Engineer: An arginine on one strand of the target meets an aspartate, a serine and two phenylalanines of our nanobody. The target is a DUF2969 domain-containing protein from Ligilactobacillus.

Its sequence is: MSKREKNIEILEVEKIVDNNTITELTTKDQEVIGRILQDGKRYIAELKNGETFRVSSQAEAMEILLREYHLHR

The starting nanobody is: QLQLQESGPGLVKPSETLSLTCTVSGGSIDSFGKYWSWIRQPPGKGLEWIGHINSFGSSKYNPSLENRVTISVDTSKNQFSLKLSSVTAADTAVYYCARGPTEGRDPLDFDYRGQGTLVTVSS

Predicted complex (target, then binder):
């Protein structure tokens, strides 16, 4: 049953919402993974279910979103 | 400035469906990290959380009402809505739409709330 494990293509799109720059992550099939907001020197990751995590870098925010997406597939 | 406005019928017959729309202006319903909530206050009683939805369409409902509640979001219209089915006189209340942060633990923790609309359930 095994297939490709890491061939999900991730798209990052920047949006301006209420004067904030938000990075939205989706799959190639337009499935929402989550969003990232830069809040000063911190970053906030928002999962599709609305749960948020405050972290200190965009890389950490990305890691949280991708890990949570894989856990709930 | 962000404003929320409830609209819909003020009188609903028993057993029918209560249907309300909240129109968001002065800001986007696609705002980061927000829940869009419906709450109500029956006459002489405290506030009761009905449920909320985020801009992705992910919803959560008060367990006491969840069998009868649907909340929907339409980001293209900057609106979200409430449908409450099979209403009785106990559903008579002032209904409010509201916005709150997704990280809050209190479902009644809002930074913006509409002025409210009275819905009376009466034959």
């Amino acid at each position: 049953m095994s297939k490709r494990e890491k061939n999900i293509e991730i798209l990052e799109v920047e949006k301006i919402v209420d004067n904030n720059t938000i990075t939205e992550l989706t799959t190639k099939d337009q499935e929402v993974i989550g969003r990232i907001l830069q809040d000063g020197k911190r970053y906030i990751a928002e999962l599709k279910n609305g749960e948020t995590f405050r972290v200190s870098s965009q890389a950490e925010a990305m890691e949280i979103l991708l890990r949570e997406y894989h856990l709930h597939r | 400035q962000l404003q929320l406005q409830e609209s819909g019928p003020g009188l609903v017959k028993p057993s029918e469906t209560l249907s309300l729309t909240c129109t968001v202006s002065g800001g986007s319903i696609d705002s980061f990290g927000k829940y869009w909530s419906w709450i109500r206050q029956p006459p002489g009683k405290g506030l009761e959380w009905i449920g909320h939805i985020n801009s992705f369409g992910s919803s959560k409902y008060n367990p006491s009402l969840e069998n009868r509640v649907t909340i929907s979001v339409d980001t293209s219209k900057n609106q979200f809505s409430l449908k409450l089915s099979s209403v009785t006189a106990a559903d008579t209340a002032v209904y409010y739409c509201a916005r709150g942060p997704t990280e809050g633990r209190d479902p009644l923790d809002f930074d913006y709330r509409g002025q409210g609309t009275l819905v009376t359930v009466s034959s």

How are swaps in the binder judged?

Analyst: Each effect is inferred from how a structure predictor rates the interface, so structures and outcomes alike are computed, not measured. Every design is built from the current lead and compared with it. Numbering is sequential along each chain, not an antibody scheme.

Engineer: Take asparagine 54 to tyrosine and glutamate 103 to tyrosine. In CDR2, Asn54 hydrogen-bonds to the target's Lys48 backbone; in CDR3, Glu103 forms a salt bridge with target Arg54.

Analyst: The pair is disfavored by the calculation. No reliable pose emerges. Bulky rings may disrupt either polar contact, but their effects can't be separated.

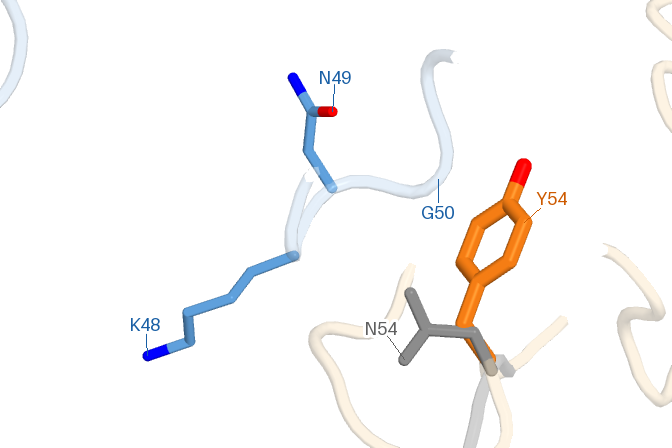
Binder asparagine 54 (gray) to tyrosine (orange), with target Lys48, Asn49 and Gly50 in blue. Only one of the repeated predictions is pictured each time, with dashes for its possible hydrogen bonds; the text goes by what most predictions agree on, which may be fewer bonds.

Engineer: What about serine 31 to proline and serine 58 to glycine? In CDR1, Ser31 hydrogen-bonds to target Asp18 and, through its backbone, Arg35. In CDR2, Ser58 grazes target Lys48 and Asn49.

Analyst: They are predicted to destabilize the complex. The binder's placement is uncertain, though proline's lack of both a hydroxyl and a backbone NH could matter.

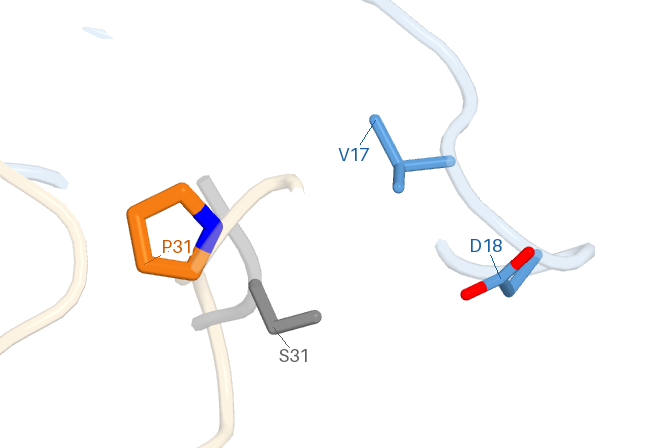
Serine 31 to proline, beside target Val17 and Asp18.

Engineer: And serine 58 to tyrosine, with proline 101 to serine? Pro101, in CDR3, has no consistent target contact.

Analyst: This design is computed to be favorable and becomes the current lead. Tyr58 rests against target Asn49, while Ser101 makes no lasting contact. The ring probably adds useful surface, though a freer CDR3 may contribute.

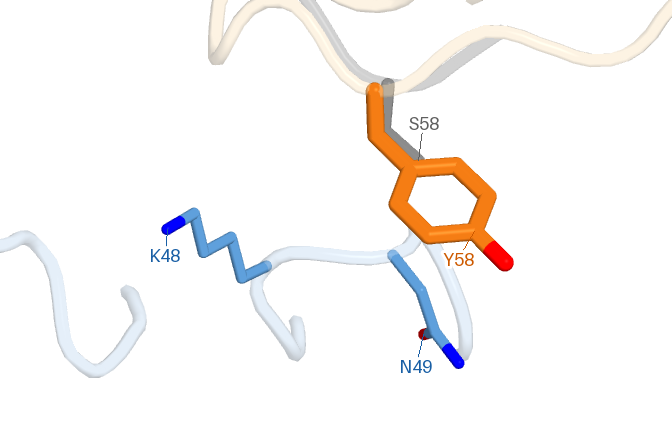
Serine 58 to tyrosine, near target Lys48 and Asn49.

Engineer: Now serine 55 to alanine and threonine 102 to serine. Ser55 brushes target Arg35; Thr102 lies against target Gly50 and hydrogen-bonds to its backbone.

Analyst: The calculation favors them, and both carry forward. Ser102 keeps the bond without the packing, and Ala55 has no steady partner. The contacts don't explain the gain.

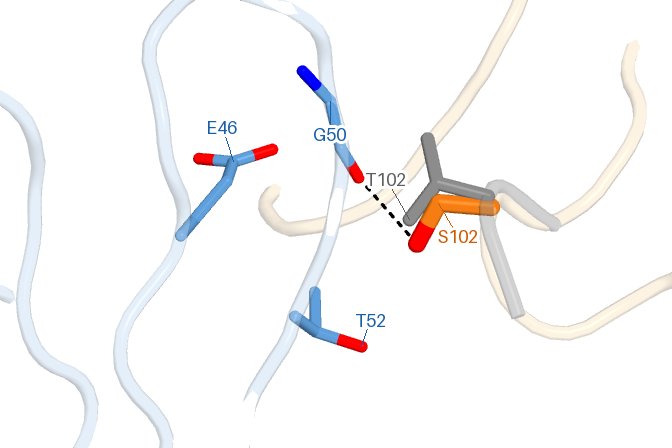
Threonine 102 to serine, with target Glu46, Gly50 and Thr52.

Engineer: How about phenylalanine 32 to threonine and asparagine 54 to histidine? Asn54 has its backbone partner, and Phe32 nestles among target Ile22, Arg35, Ile36, Leu37, Ile44 and Glu46.

Analyst: They are expected to reduce affinity sharply. There is no dependable pose, but threonine is probably too small to cover that largely hydrophobic patch of strands. Histidine may add to the cost.

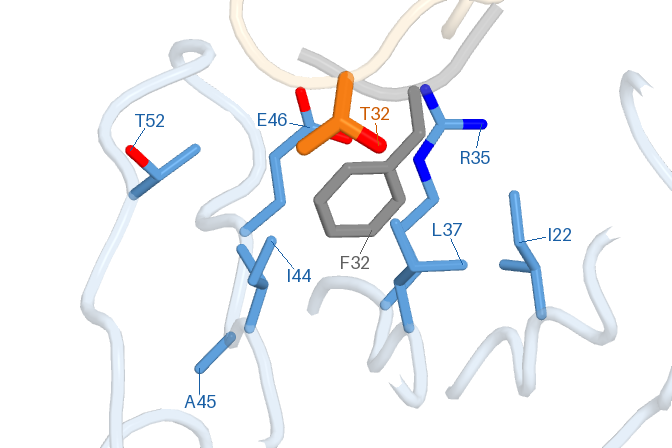
Phenylalanine 32 to threonine, among target residues including Ile22, Arg35, Leu37 and Ile44.

Engineer: Consider glycine 27 to arginine and lysine 34 to histidine. These CDR1 residues skim target Asp18 and Glu46, respectively.

Analyst: That is computed to be unfavorable. Arg27 presses against target Asp18, and binder Ser31 loses its hydrogen bond to that aspartate. Despite the complementary charge, arginine may displace a more useful contact.

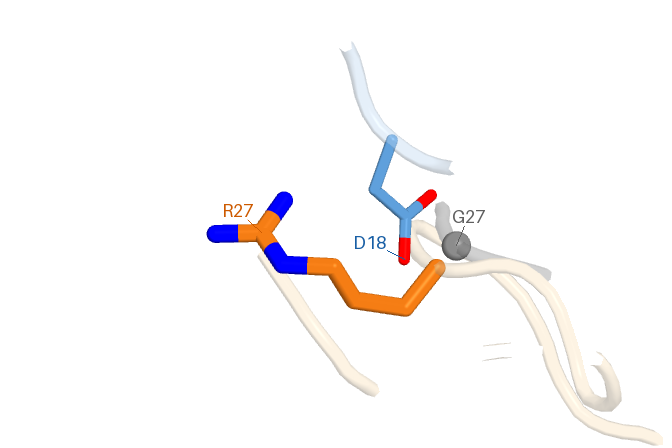
Glycine 27 to arginine, beside target Asp18.

Engineer: What of tyrosine 58 to arginine and glutamate 103 to leucine, replacing the partners of target Asn49 and Arg54?

Analyst: The design is strongly disfavored by the calculation. Its geometry is unresolved, but making the binder more positive near target Lys48 and Arg54 plausibly hurts.

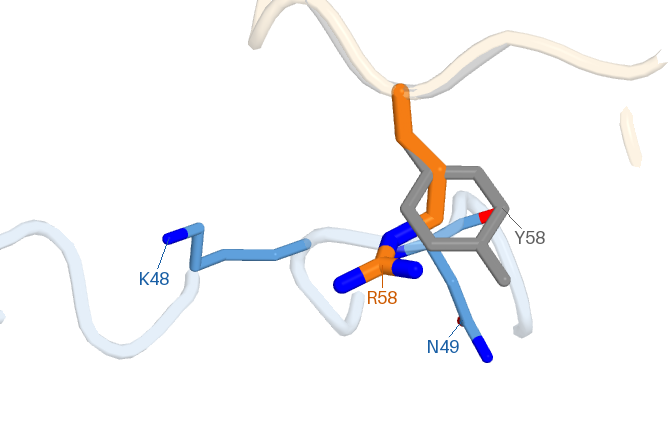
Tyrosine 58 to arginine, overlaid on the earlier pose, with target Lys48 and Asn49.

Engineer: Then tyrosine 35 to tryptophan and glutamate 103 to aspartate? Tyr35 hydrogen-bonds to the target's Asn49 backbone and touches its Gly50; Glu103 has the salt bridge.

Analyst: Predicted stability is essentially unchanged, so the current lead stays. Trp35 lies against target Asn49 and Gly50 without the hydrogen bond, and the shorter Asp103 loses the bridge. Either added packing compensates, or those polar contacts contribute little.

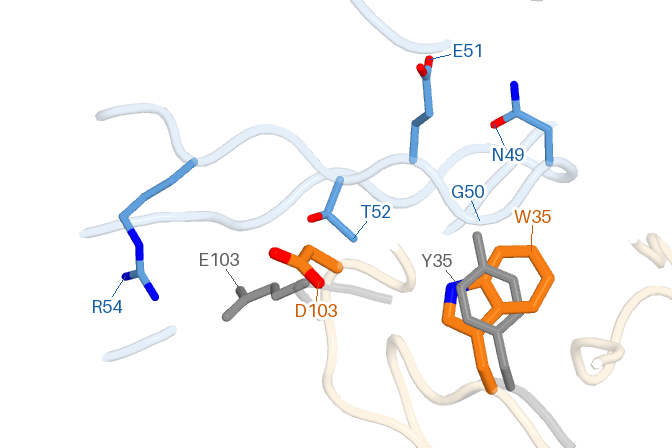
Tyrosine 35 to tryptophan and glutamate 103 to aspartate, with target Asn49, Gly50 and Arg54.

Engineer: Next are glycine 27 to alanine and aspartate 30 to asparagine. Gly27 grazes target Asp18, while Asp30 holds target Arg35 through a salt bridge and a backbone hydrogen bond.

Analyst: Together they are predicted to stabilize the complex, and both join the current lead. Ala27 still only grazes, and Asn30 keeps just the backbone bond. That salt bridge appears dispensable, though the contacts leave the improvement unexplained.

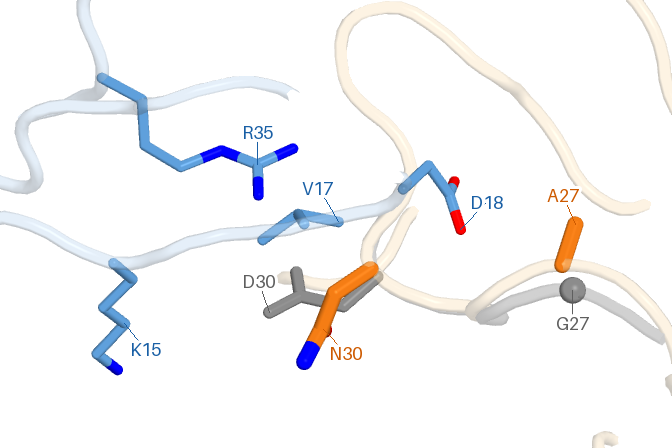
Aspartate 30 to asparagine and glycine 27 to alanine, near target Val17, Asp18 and Arg35.

Engineer: What happens with phenylalanine 32 to lysine and asparagine 54 to tyrosine, at the target's hydrophobic patch and Lys48 backbone?

Analyst: Affinity is expected to be greatly reduced. No trustworthy pose results. Burying a charge among aliphatic side chains is probably costly, and tyrosine may not fit where asparagine does.

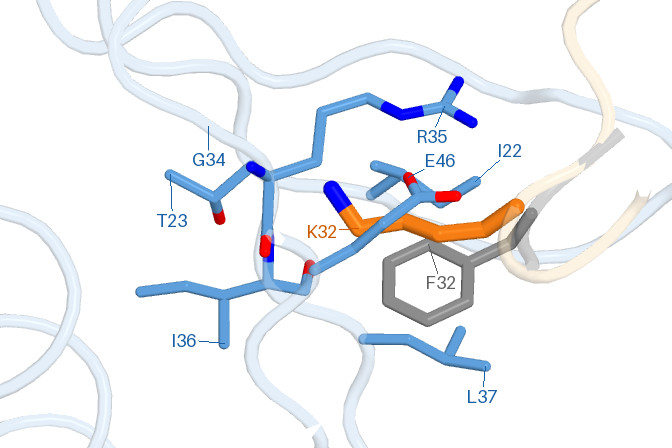
Phenylalanine 32 to lysine, overlaid on the earlier pose, with target Ile22, Arg35, Leu37 and Glu46.

Engineer: And serine 31 to isoleucine with asparagine 54 to leucine? The existing side chains hydrogen-bond to the target's Asp18 and Lys48 backbone.

Analyst: Those are computed to be highly unfavorable. The new contacts can't be assigned, but neither replacement side chain can hydrogen-bond, which suggests that one or both sites need polarity.

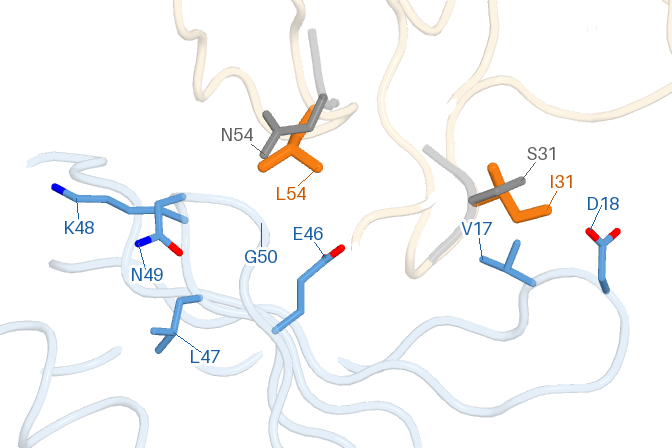
Asparagine 54 to leucine and serine 31 to isoleucine, with target residues including Asp18 and Lys48.

Engineer: Take asparagine 30 to phenylalanine and phenylalanine 56 to asparagine. Asn30's backbone bonds to target Arg35, and Phe56 covers target Val32, Arg35, Glu46 and Lys48.

Analyst: The calculation heavily disfavors this design. Phe30 keeps the backbone bond and reaches target Val17. Asn56 touches target Val32 and Lys48, and hydrogen-bonds to Glu46 and the Leu47 and Lys48 backbones. Polar groups must shed water to form such bonds, so they may not repay the lost aromatic packing.

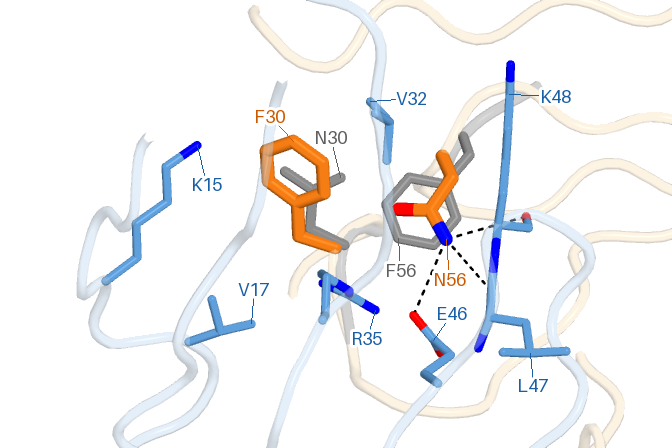
Phenylalanine 56 to asparagine and asparagine 30 to phenylalanine, with target Val17, Val32, Arg35, Glu46 and Lys48.

Engineer: How about glycine 33 to arginine and tyrosine 58 to valine? Gly33's backbone bonds to target Glu46, and Tyr58 leans on target Asn49.

Analyst: They are predicted to destabilize the complex. Arg33 keeps the bond and reaches target Ile44 and Thr52, while Val58 shifts to target Lys48. Binder Phe56 gains target Gly34 and Leu47, but binder Tyr35 leaves target Gly50. The lost tyrosine packing may outweigh the additions.

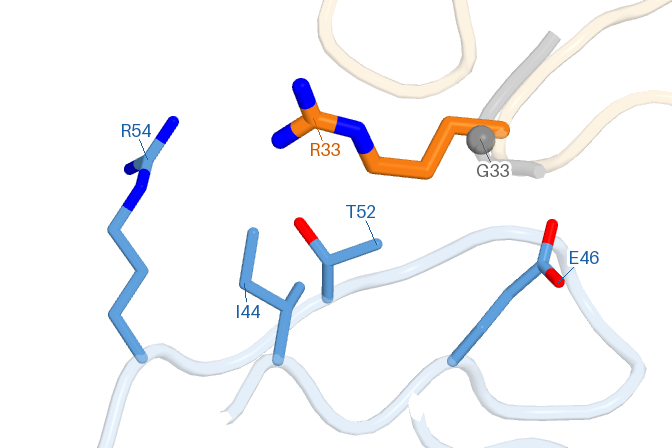
Glycine 33 to arginine, near target Ile44, Glu46, Thr52 and Arg54.

Engineer: Now serine 31 to phenylalanine and serine 102 to threonine. Ser31 bonds to target Asp18 and Arg35; in the current lead, Ser102 only skims target Gly50 and Thr52.

Analyst: This is expected to reduce affinity substantially. Phe31 keeps the backbone bond but merely rests against target Asp18, while Thr102 packs and bonds at target Gly50. A ring probably suits a carboxylate less well than a hydroxyl does, though threonine also undoes part of an earlier favorable pair.

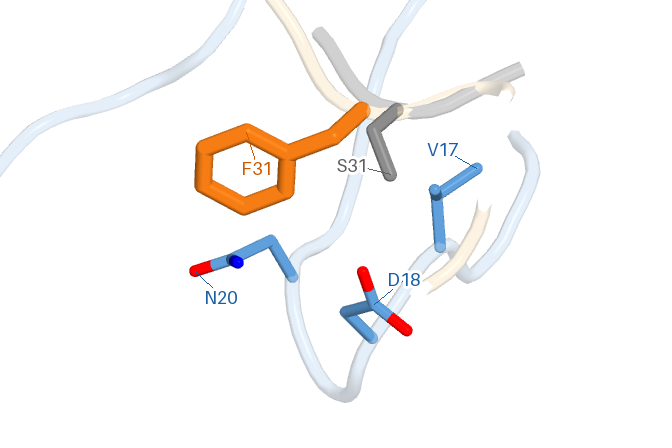
Serine 31 to phenylalanine, beside target Val17, Asp18 and Asn20.

Engineer: What about isoleucine 29 to valine in CDR1 and glycine 100 to serine in CDR3? Neither existing residue consistently touches the target.

Analyst: The pair is favored by the calculation and enters the current lead. The replacements make no steady contact either, so any explanation, such as altered loop shape, is conjecture.

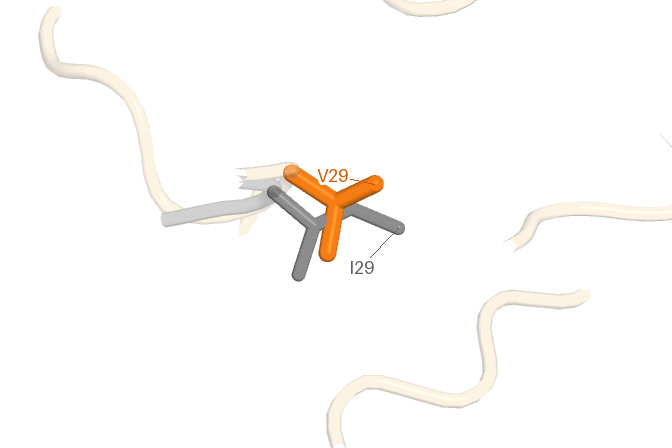
Isoleucine 29 to valine, with no target residue close enough to draw.

Engineer: Then alanine 55 to serine and glutamate 103 to threonine? Ala55 now brushes target Arg35, and Glu103 pairs with target Arg54.

Analyst: That combination is computed to be unfavorable. Ser55 gains a hydrogen bond to target Arg35, but Thr103 only grazes target Thr52. Losing the negative charge may matter, as may reversing the earlier alanine swap.

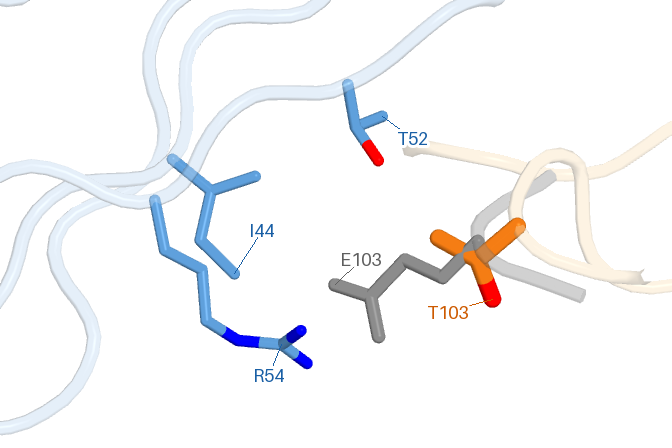
Glutamate 103 to threonine, with target Ile44, Thr52 and Arg54.

Engineer: And serine 31 to phenylalanine with glutamate 103 to tyrosine, changing the side chains that engage target Asp18 and Arg54?

Analyst: They are predicted to destabilize the complex severely. The binder has no well-defined placement, perhaps because two charged target residues lose their partners at once.

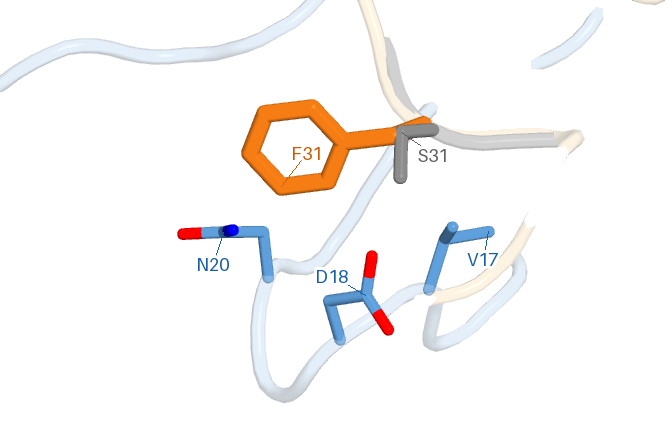
Serine 31 to phenylalanine, shown with target Val17, Asp18 and Asn20.

Engineer: Consider asparagine 54 to tyrosine and phenylalanine 56 to glutamine. Both existing residues contact target Lys48, and the ring also covers target Val32, Arg35 and Glu46.

Analyst: The calculation strongly disfavors them. Without a credible pose, I can only infer that losing both the compact hydrogen-bonding group and the neighboring aromatic packing spoils CDR2's fit.

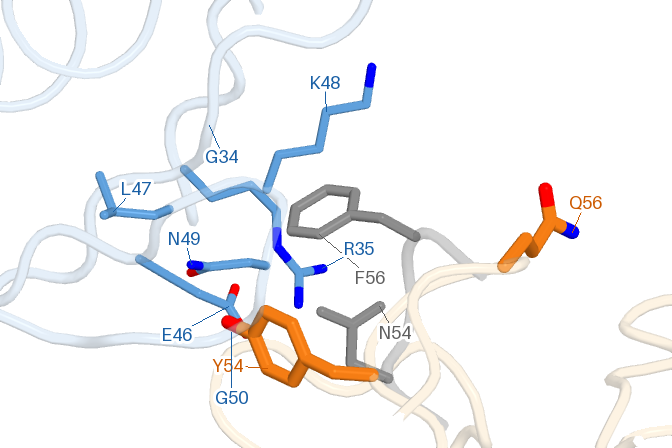
Phenylalanine 56 to glutamine and asparagine 54 to tyrosine, overlaid on the earlier pose, with target Arg35, Glu46 and Lys48.

Engineer: Which design is best overall?

Analyst: The one carrying Ala27, Val29, Asn30, Ala55, Tyr58, Ser100, Ser101 and Ser102. It is computed to be far more favorable than the start, with moderate confidence in its predicted interface.

Its sequence is: QLQLQESGPGLVKPSETLSLTCTVSGASVNSFGKYWSWIRQPPGKGLEWIGHINAFGYSKYNPSLENRVTISVDTSKNQFSLKLSSVTAADTAVYYCARSSSEGRDPLDFDYRGQGTLVTVSS

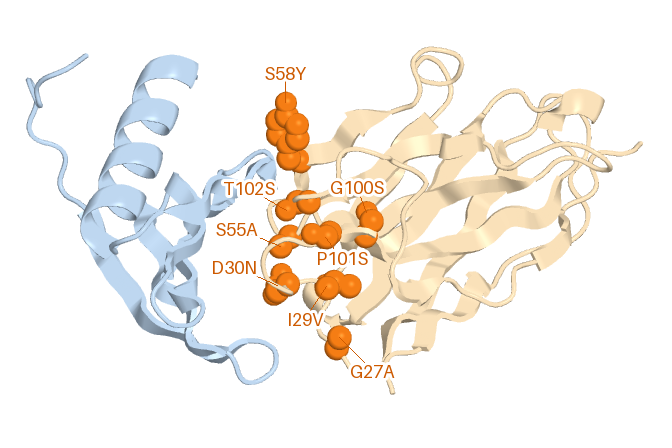
The final complex, with the target pale blue, the binder pale orange and side chains that differ from the start as orange spheres.

Engineer: So what does this target want from a binder?

Analyst: The predictions favor aromatic packing framed by compact polar groups. Binder Phe32 covers the hydrophobic strand patch, Phe56 lies over target Val32 and nearby long side chains, and Tyr35 and Tyr58 meet target Gly50 and Asn49. Binder Ser31 hydrogen-bonds to target Asp18, while binder Asn54 and Ser102 bond to the target's backbone. The binder's own backbone contributes at positions 28, 30, 31 and 33. An acidic residue looks preferable at 103, near target Arg54, but unnecessary at 30.

The predictions argue against small or polar replacements for either phenylalanine, bulky or nonpolar residues at 31 and 54, and arginine at 27, 33 or 58. Because the swaps come in pairs, each of these preferences remains an inference.